Interviewer: The target is a YCII-related domain-containing protein from Micrococcales, possibly just one domain of it: MSDKYLILIIEPTWDPNNVPEGGLEEAGRAHGAFSAAVAAAGAKILGGEALQGPTSAVGIVPATDGKPAVFTNGPLAETTEVVSGYYLIETETLDQAKQLAALCPTSDRLELHPIWDMAGM

The starting design is a 90-residue minibinder: SKNRKNLSKKEREKLELKEILITAVETILKPVKGMPEETLKKLIKGLEKVSQEEIGISFEELVDEVEENMEGEPEKYREALEKIREVLNQ

Predicted structure:
């Protein structure tokens, strides 16, 4: 009996032109360690990706009656936080998912989202 | 680690995995005191298995190495390291 969870990595918006020296190697080690811990606990990482910086994001307001879709580039002026990456994990319990997600690297915080099991359809 | 130039590909991969396992131990030091015992036991036993089977190094040796590398913070993590060793010996 296992369930799936989405981990969102939430960080302050950042300047993509000011990436610290050596930061990518250190981040790789930290995410490798997170992956090892999840596997060691008997859980699974089903997927995960780092997202490009906020200036690459595209905002989309879908079309409605009489209004075409609207596309915008980059962060909204009011937005101080962005999703920088995610993991999809599979664990036996929510409590396990919470404890393992807490080990995920972030410069700010994380969100854990249980995923609907649509198999009953 | 210091003489990487003379290592074979397999030897470099084992060293990289060792560094990852060391980082994993360091990562759990902060939350270990608040972590449920069952979760901590699963983590420690799983890391022990990987260390022995994939690297051929005892997990106690890895924990000792982490402790040595924290010379600037010995008292900060003393209780957390003791807790990990207690679980390891169960």

What does the site look like?

Designer: It is mostly helical and rich in alanine. On binder helix 1, Thr23 and Ala24 rest on target Ala33, while Thr27 and Ile28 meet target Leu103. The binder's Pro36, in the following loop, and Thr39, in helix 2, lie against target Gln99. Further along helix 2, Lys42 forms a salt bridge with target Glu92, Leu43 covers target Ala37 and Ala41, and Leu47 covers target Ala40. All structures and outcomes here are computed, not measured.

Interviewer: The starting design is our first reference. Should L47V be considered a gain-of-binding variant?

Designer: No, it is predicted to lose a great deal of binding. Binder Leu47 reaches target Ala40, but with valine there is no reliable bound arrangement. Valine is shorter and less comfortable in a helix, and a target alanine probably offers too little side chain to close the gap.

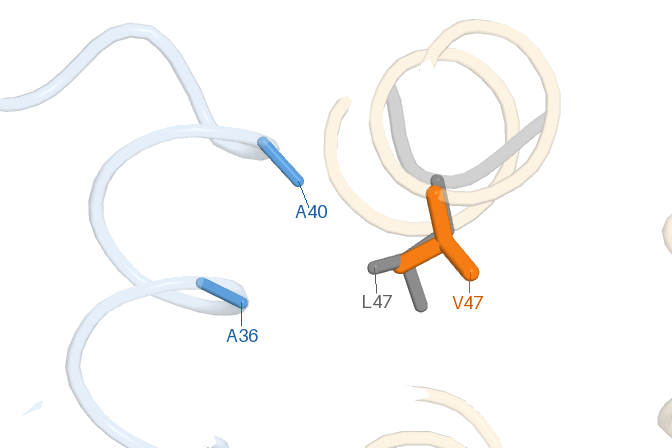
L47V beside target Ala36 and Ala40, with the old side chain gray, the new one orange and target residues blue. Each close-up shows one of several predicted models, with close polar atoms joined by dashes; the text follows the consensus of the predictions, so the two can differ.

Interviewer: Would the binder bind better or worse after I20W/T23L/T27K/K42D?

Designer: Far worse, in the prediction, with no convincing placement. Binder Ile20 originally skims target Gly32, Ala33 and Ala36, where tryptophan may be too bulky. Binder Lys27 brings charge toward target Leu103, and Asp42 puts an acid where target Glu92 had a positive partner. No single mutation can take the blame.

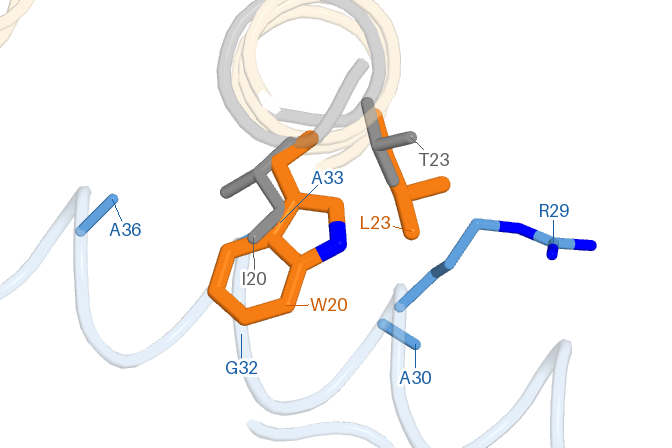
I20W and T23L near target Arg29, Gly32, Ala33 and Ala36.

Interviewer: Is binding gained or reduced with P31N?

Designer: Gained, by a large predicted margin. In binder helix 1, Pro31 only grazes target Leu103, whereas Asn31 settles against it. Binder Leu43 also reaches that leucine, while binder Ile28 lets go. Proline lacks the backbone hydrogen that helices use for bonding, so replacing it may help this stretch seat itself. This becomes the reference.

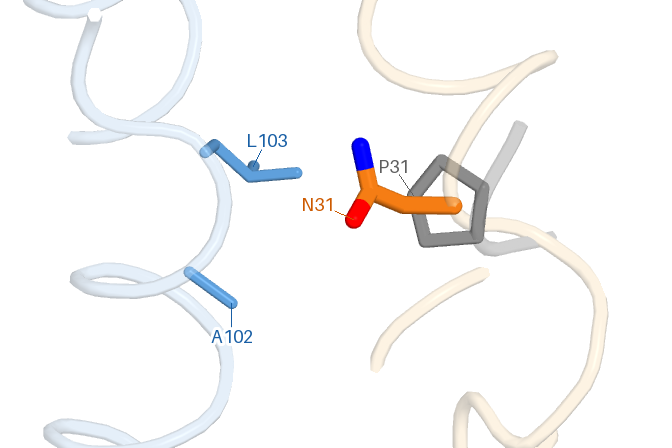
P31N beside target Ala102 and Leu103.

Interviewer: Is the L47A version a better binder than the reference?

Designer: No, it is expected to be much poorer. Binder Leu47 now spans target Ala36 and Ala40, and alanine leaves no dependable docking. As with valine, a shorter side chain apparently cannot cover this shallow, nonpolar patch.

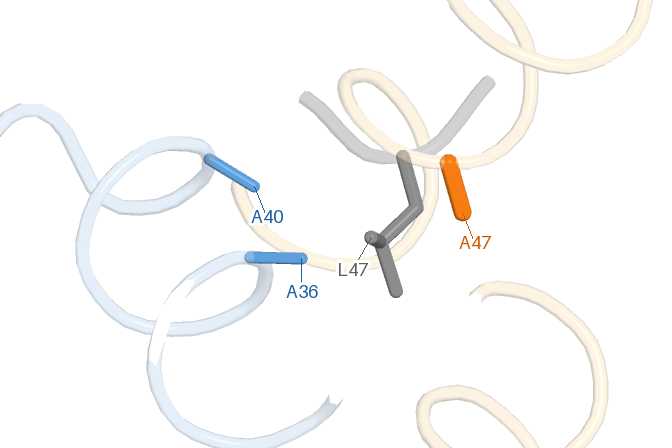
L47A beside target Ala36 and Ala40.

Interviewer: What is your verdict on P36K: a help, a hindrance, or neither?

Designer: A predicted help. In the binder's loop, Pro36 contacts only target Gln99. Lys36 keeps that contact, adds a backbone hydrogen bond to it, and lies against target Asp95 in a salt bridge. Binder Thr39 gains a hydrogen bond to target Gln99 and binder Lys42 reaches target Ala41, although binder Leu43 leaves target Leu103. The charge pairing plausibly contributes, and the reference now carries P31N/P36K.

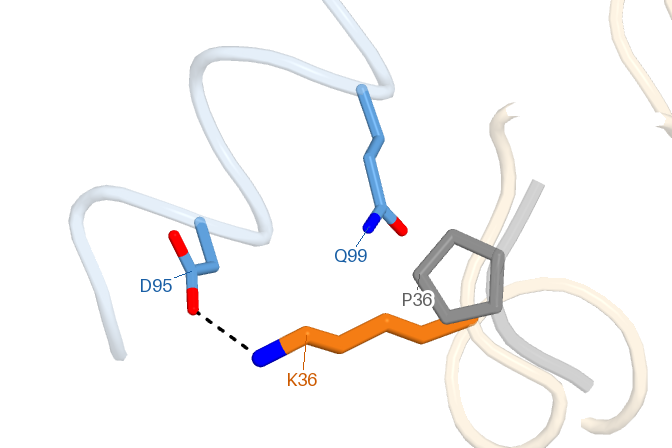
P36K with target Asp95 and Gln99.

Interviewer: Does L43H count as a gain-of-binding variant?

Designer: No, modelled binding falls sharply. Binder Leu43 sits over target Ala37 and Ala41, and histidine yields no trustworthy complex. Those methyl groups offer a polar ring no hydrogen-bond partners, which may make it costly to bury.

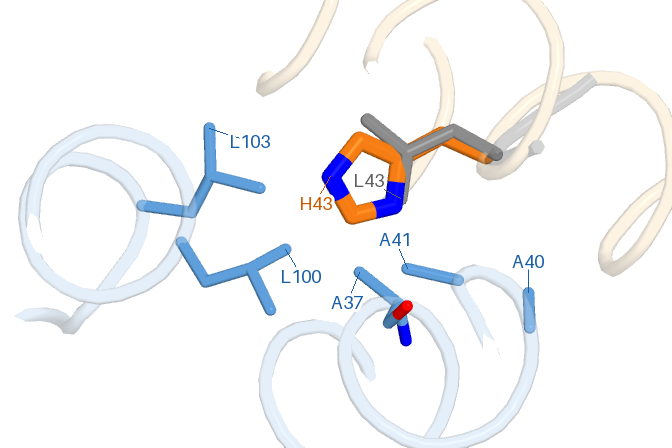
L43H laid onto the earlier design's pose, among target Ala37, Ala40, Ala41, Leu100 and Leu103.

Interviewer: Is binding better or worse after G34S?

Designer: Neither, it is expected to be similar. Glycine and serine at this binder loop position both just brush target Gln99, so the added hydroxyl seems to have little to do. The reference stays.

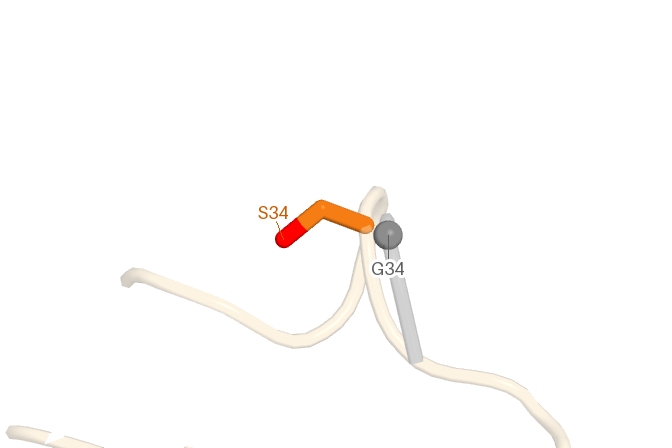
G34S, with no target residue close enough to be drawn.

Interviewer: Is binding gained or reduced with V50K?

Designer: Neither, it is essentially unchanged in the prediction. Val50, in binder helix 2, has no lasting target contact, and lysine only just reaches target Ala36. Binder Lys36 also loses its packing against target Asp95. The mutation is not adopted here.

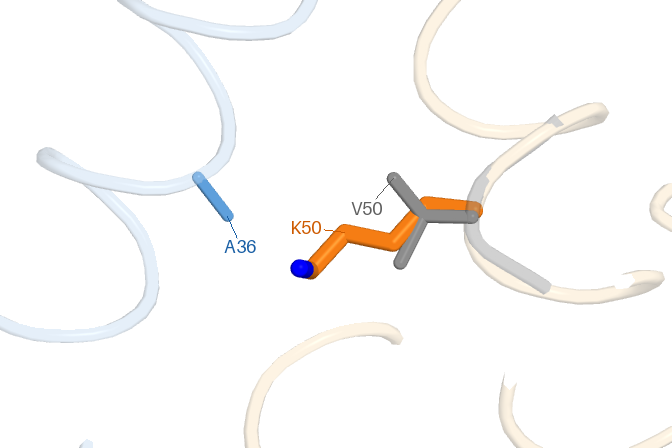
V50K near target Ala36.

Interviewer: Does the T39I version bind better than the reference?

Designer: No, they are computed to be on par. Binder Thr39 hydrogen-bonds to target Gln99; isoleucine gives up that bond but rests against target Gln96 and Gln99. The latter also gains a backbone hydrogen bond from binder Gly34 and packing from binder Met35. The exchange seems to balance out, and threonine stays.

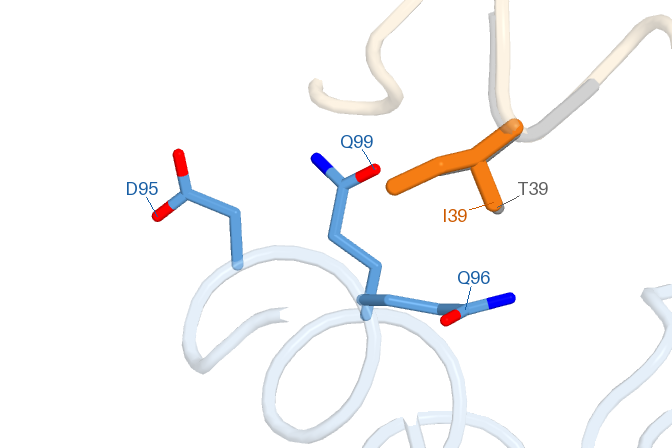
T39I with target Asp95, Gln96 and Gln99.

Interviewer: Is I22L a help, a hindrance, or neither?

Designer: Neither, really, as modelled. Neither side chain at this position in binder helix 1 steadily engages the target. Elsewhere, binder Leu43 gains packing against target Leu103, and binder Lys36 loses it against target Asp95. The reference is unchanged.

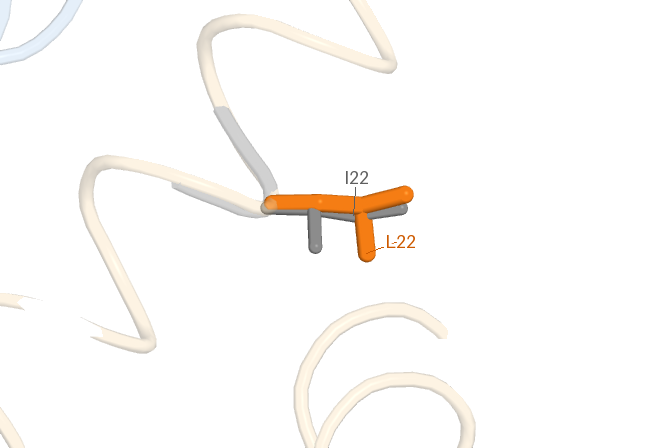
I22L, with no target residue near enough to show.

Interviewer: Should I20H be considered a gain-of-binding variant?

Designer: No, it is predicted to lose binding. In the reference, binder Ile20 lies across target Arg29, Gly32 and Ala33. Histidine misses the alanine, and binder Lys36 no longer nestles against target Asp95. A branched hydrocarbon probably fits this low-lying surface better than a flat, polar ring.

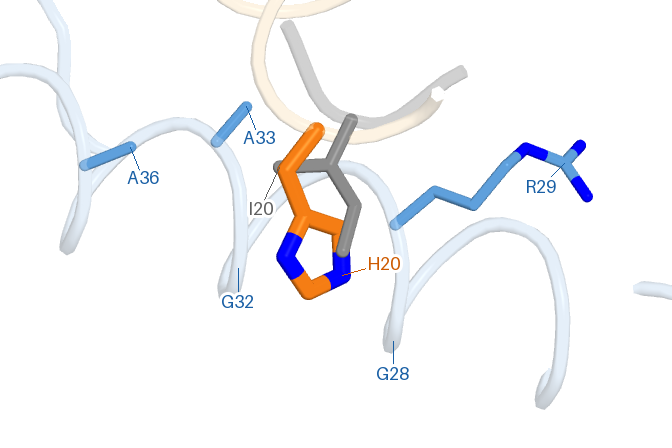
I20H against target Arg29, Gly32 and Ala33.

Interviewer: Would binding be better or worse after I20M/K36R/K42L/L43F?

Designer: Much worse, by the prediction, and no credible binding position emerges. All four mutations replace contacting residues. Binder Arg36 keeps its positive charge, but Leu42 cannot form the salt bridge to target Glu92, and binder Phe43 may crowd target Ala37 and Ala41. Their separate effects are unresolved.

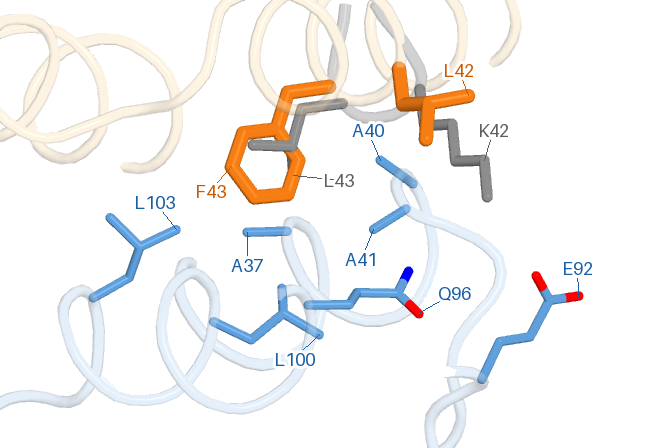
L43F and K42L near target Ala37, Ala41, Glu92 and Leu103.

Interviewer: Is binding gained or reduced with N31Y?

Designer: Greatly reduced, as modelled. Binder Tyr31 still lies against target Leu103, as asparagine does, so the contacts do not explain the drop. The large ring might be hard to accommodate. Asparagine stays.

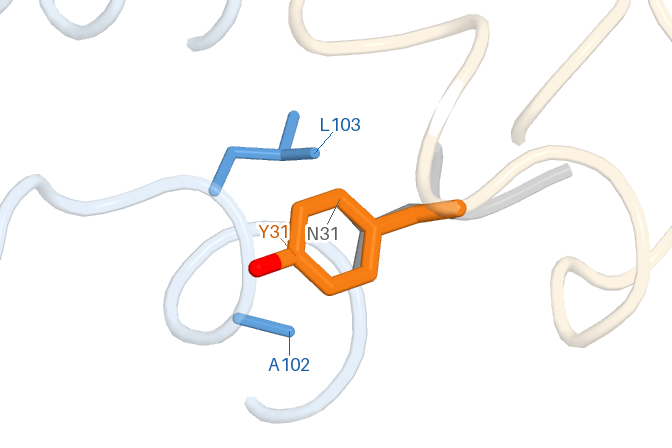
N31Y beside target Ala102 and Leu103.

Interviewer: Is the T23I version a better binder than the reference?

Designer: No, their predicted binding is comparable. In binder helix 1, either residue leans on target Arg29 and Ala33, suggesting that threonine's hydroxyl is dispensable. Binder Leu43 regains target Leu103, but the reference stays.

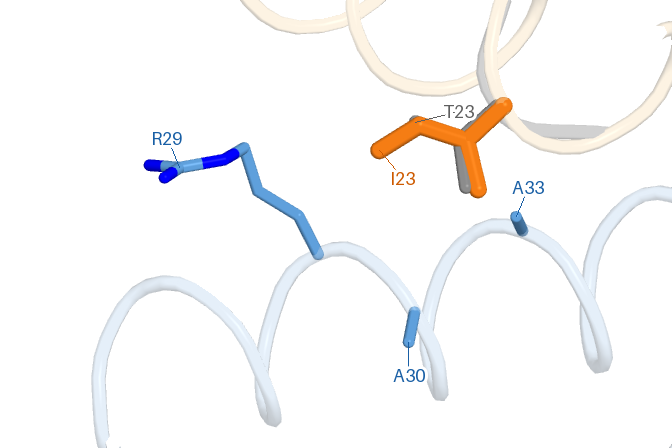
T23I with target Arg29, Ala30 and Ala33.

Interviewer: And your verdict on T23D: help, hindrance, or neither?

Designer: A large predicted hindrance. Binder Asp23 forms a salt bridge with target Arg29 but gives up packing against both that arginine and target Ala33. Binder Ile20 loses the same alanine. Since threonine and isoleucine both serve here, covering the surface seems to matter more than pairing charges.

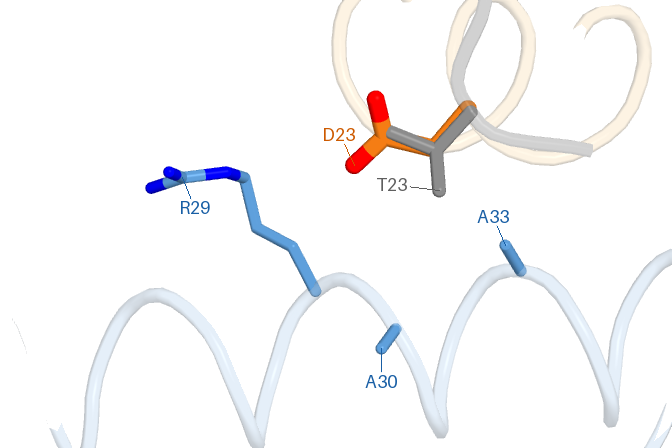
T23D with target Arg29, Ala30 and Ala33.

Interviewer: Is K42V a gain-of-binding variant?

Designer: No, it is expected to lose binding. Binder Val42 still touches target Ala41 but cannot replace lysine's salt bridge to target Glu92. Packing between binder Lys36 and target Asp95 also goes. Lysine probably suits the spot because it offers both a hydrocarbon stem and a charged tip.

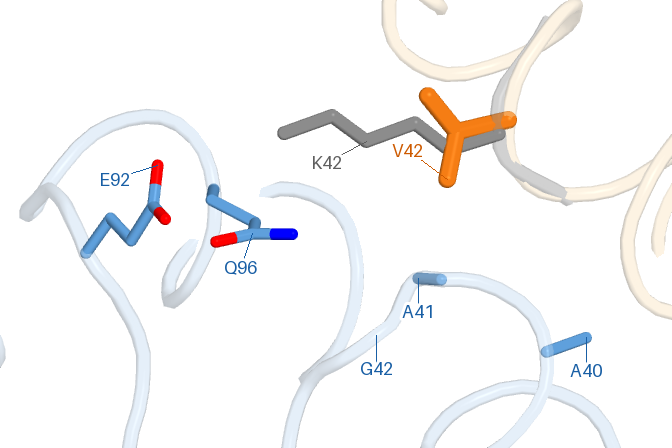
K42V near target Ala41, Glu92 and Gln96.

Interviewer: Would the binder bind better or worse after T23I/T27N/G34S/V50K?

Designer: Better, the prediction says. On the binder, Ile23 keeps hold of target Arg29 and Ala33, Asn27 eases away from target Leu103, Ser34 still skims target Gln99, and Lys50 now rests on target Ala36. Binder Glu16 gains packing against target Arg29, and binder Met35 against target Leu103. Three of these mutations are neutral alone and T27N is never isolated, so the credit belongs to the set. All four enter the reference.

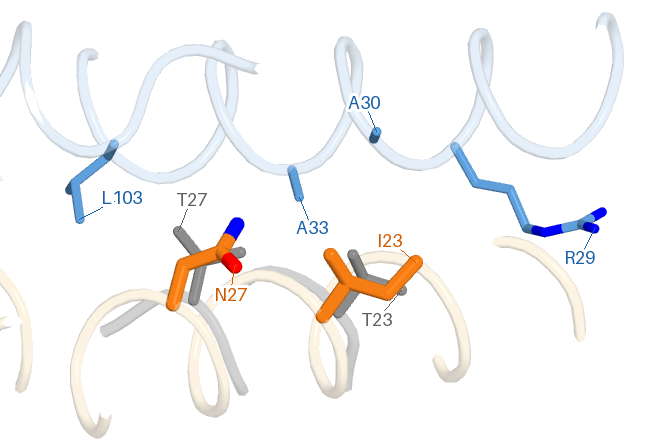
T23I and T27N with target Arg29, Ala33 and Leu103.

Interviewer: Is binding gained or reduced with N27M/K36P/T39I/V87I?

Designer: Reduced, as computed. Binder Met27 reaches target Ala33 and Phe34, and binder Ile39 meets target Asp95, Gln96 and Gln99. However, the salt bridge to target Asp95 and the hydrogen bonds to target Gln99 disappear. Binder Glu16 and Ile20 lose packing against target Arg29, and binder Ala24 against target Ala33. Position 87, in binder helix 4, makes no steady contact either way. The losses apparently outweigh the new packing, though no mutation can be singled out.

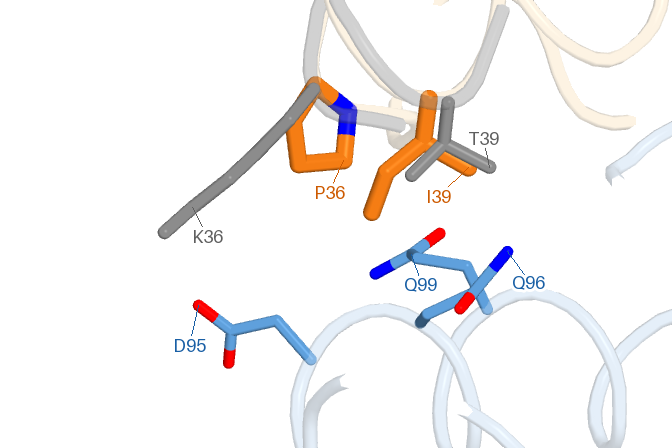
T39I and K36P with target Asp95, Gln96 and Gln99.

Interviewer: Which design comes out best overall?

Designer: The one carrying T23I/T27N/P31N/G34S/P36K/V50K. Its interface is confidently modelled, and it is predicted to bind far better than the start: SKNRKNLSKKEREKLELKEILIIAVENILKNVKSMKEETLKKLIKGLEKKSQEEIGISFEELVDEVEENMEGEPEKYREALEKIREVLNQ

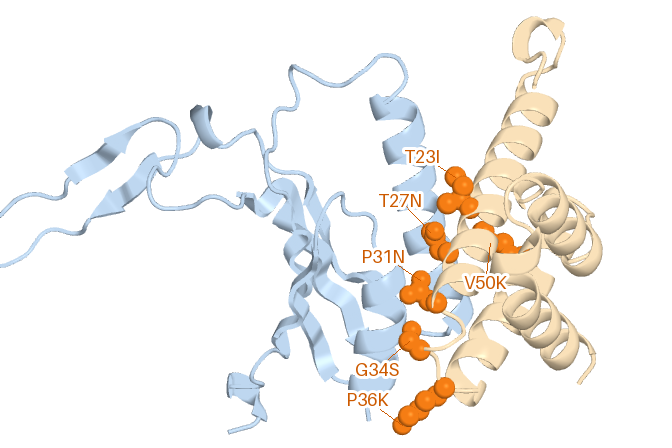
The final complex, with the target pale blue, the binder pale orange and side chains that differ from the start as orange spheres.

Interviewer: What does this target want from a binder?

Designer: The predictions favor aliphatic side chains over its alanine-rich helix. That means binder Leu43 on target Ala37 and Ala41, binder Leu47 on target Ala36 and Ala40, and binder Ile20, with isoleucine or threonine at 23, on target Arg29 and Ala33. Against target Leu103, they prefer asparagine at binder position 31 to proline or tyrosine.

Around that core they favor complementary charges: binder Lys36 for target Asp95, and binder Lys42 for target Glu92. Binder Glu16 and Glu19 also pair with target Arg29 in the best design, although no variant tests them. Binder positions 22, 34, 39 and 50 tolerate the substitutions tried.

On the binder, the predictions argue against shortening Leu47, placing histidine at 20 or 43, removing the positive charge at 42, or trading the packing at 23 for an aspartate salt bridge.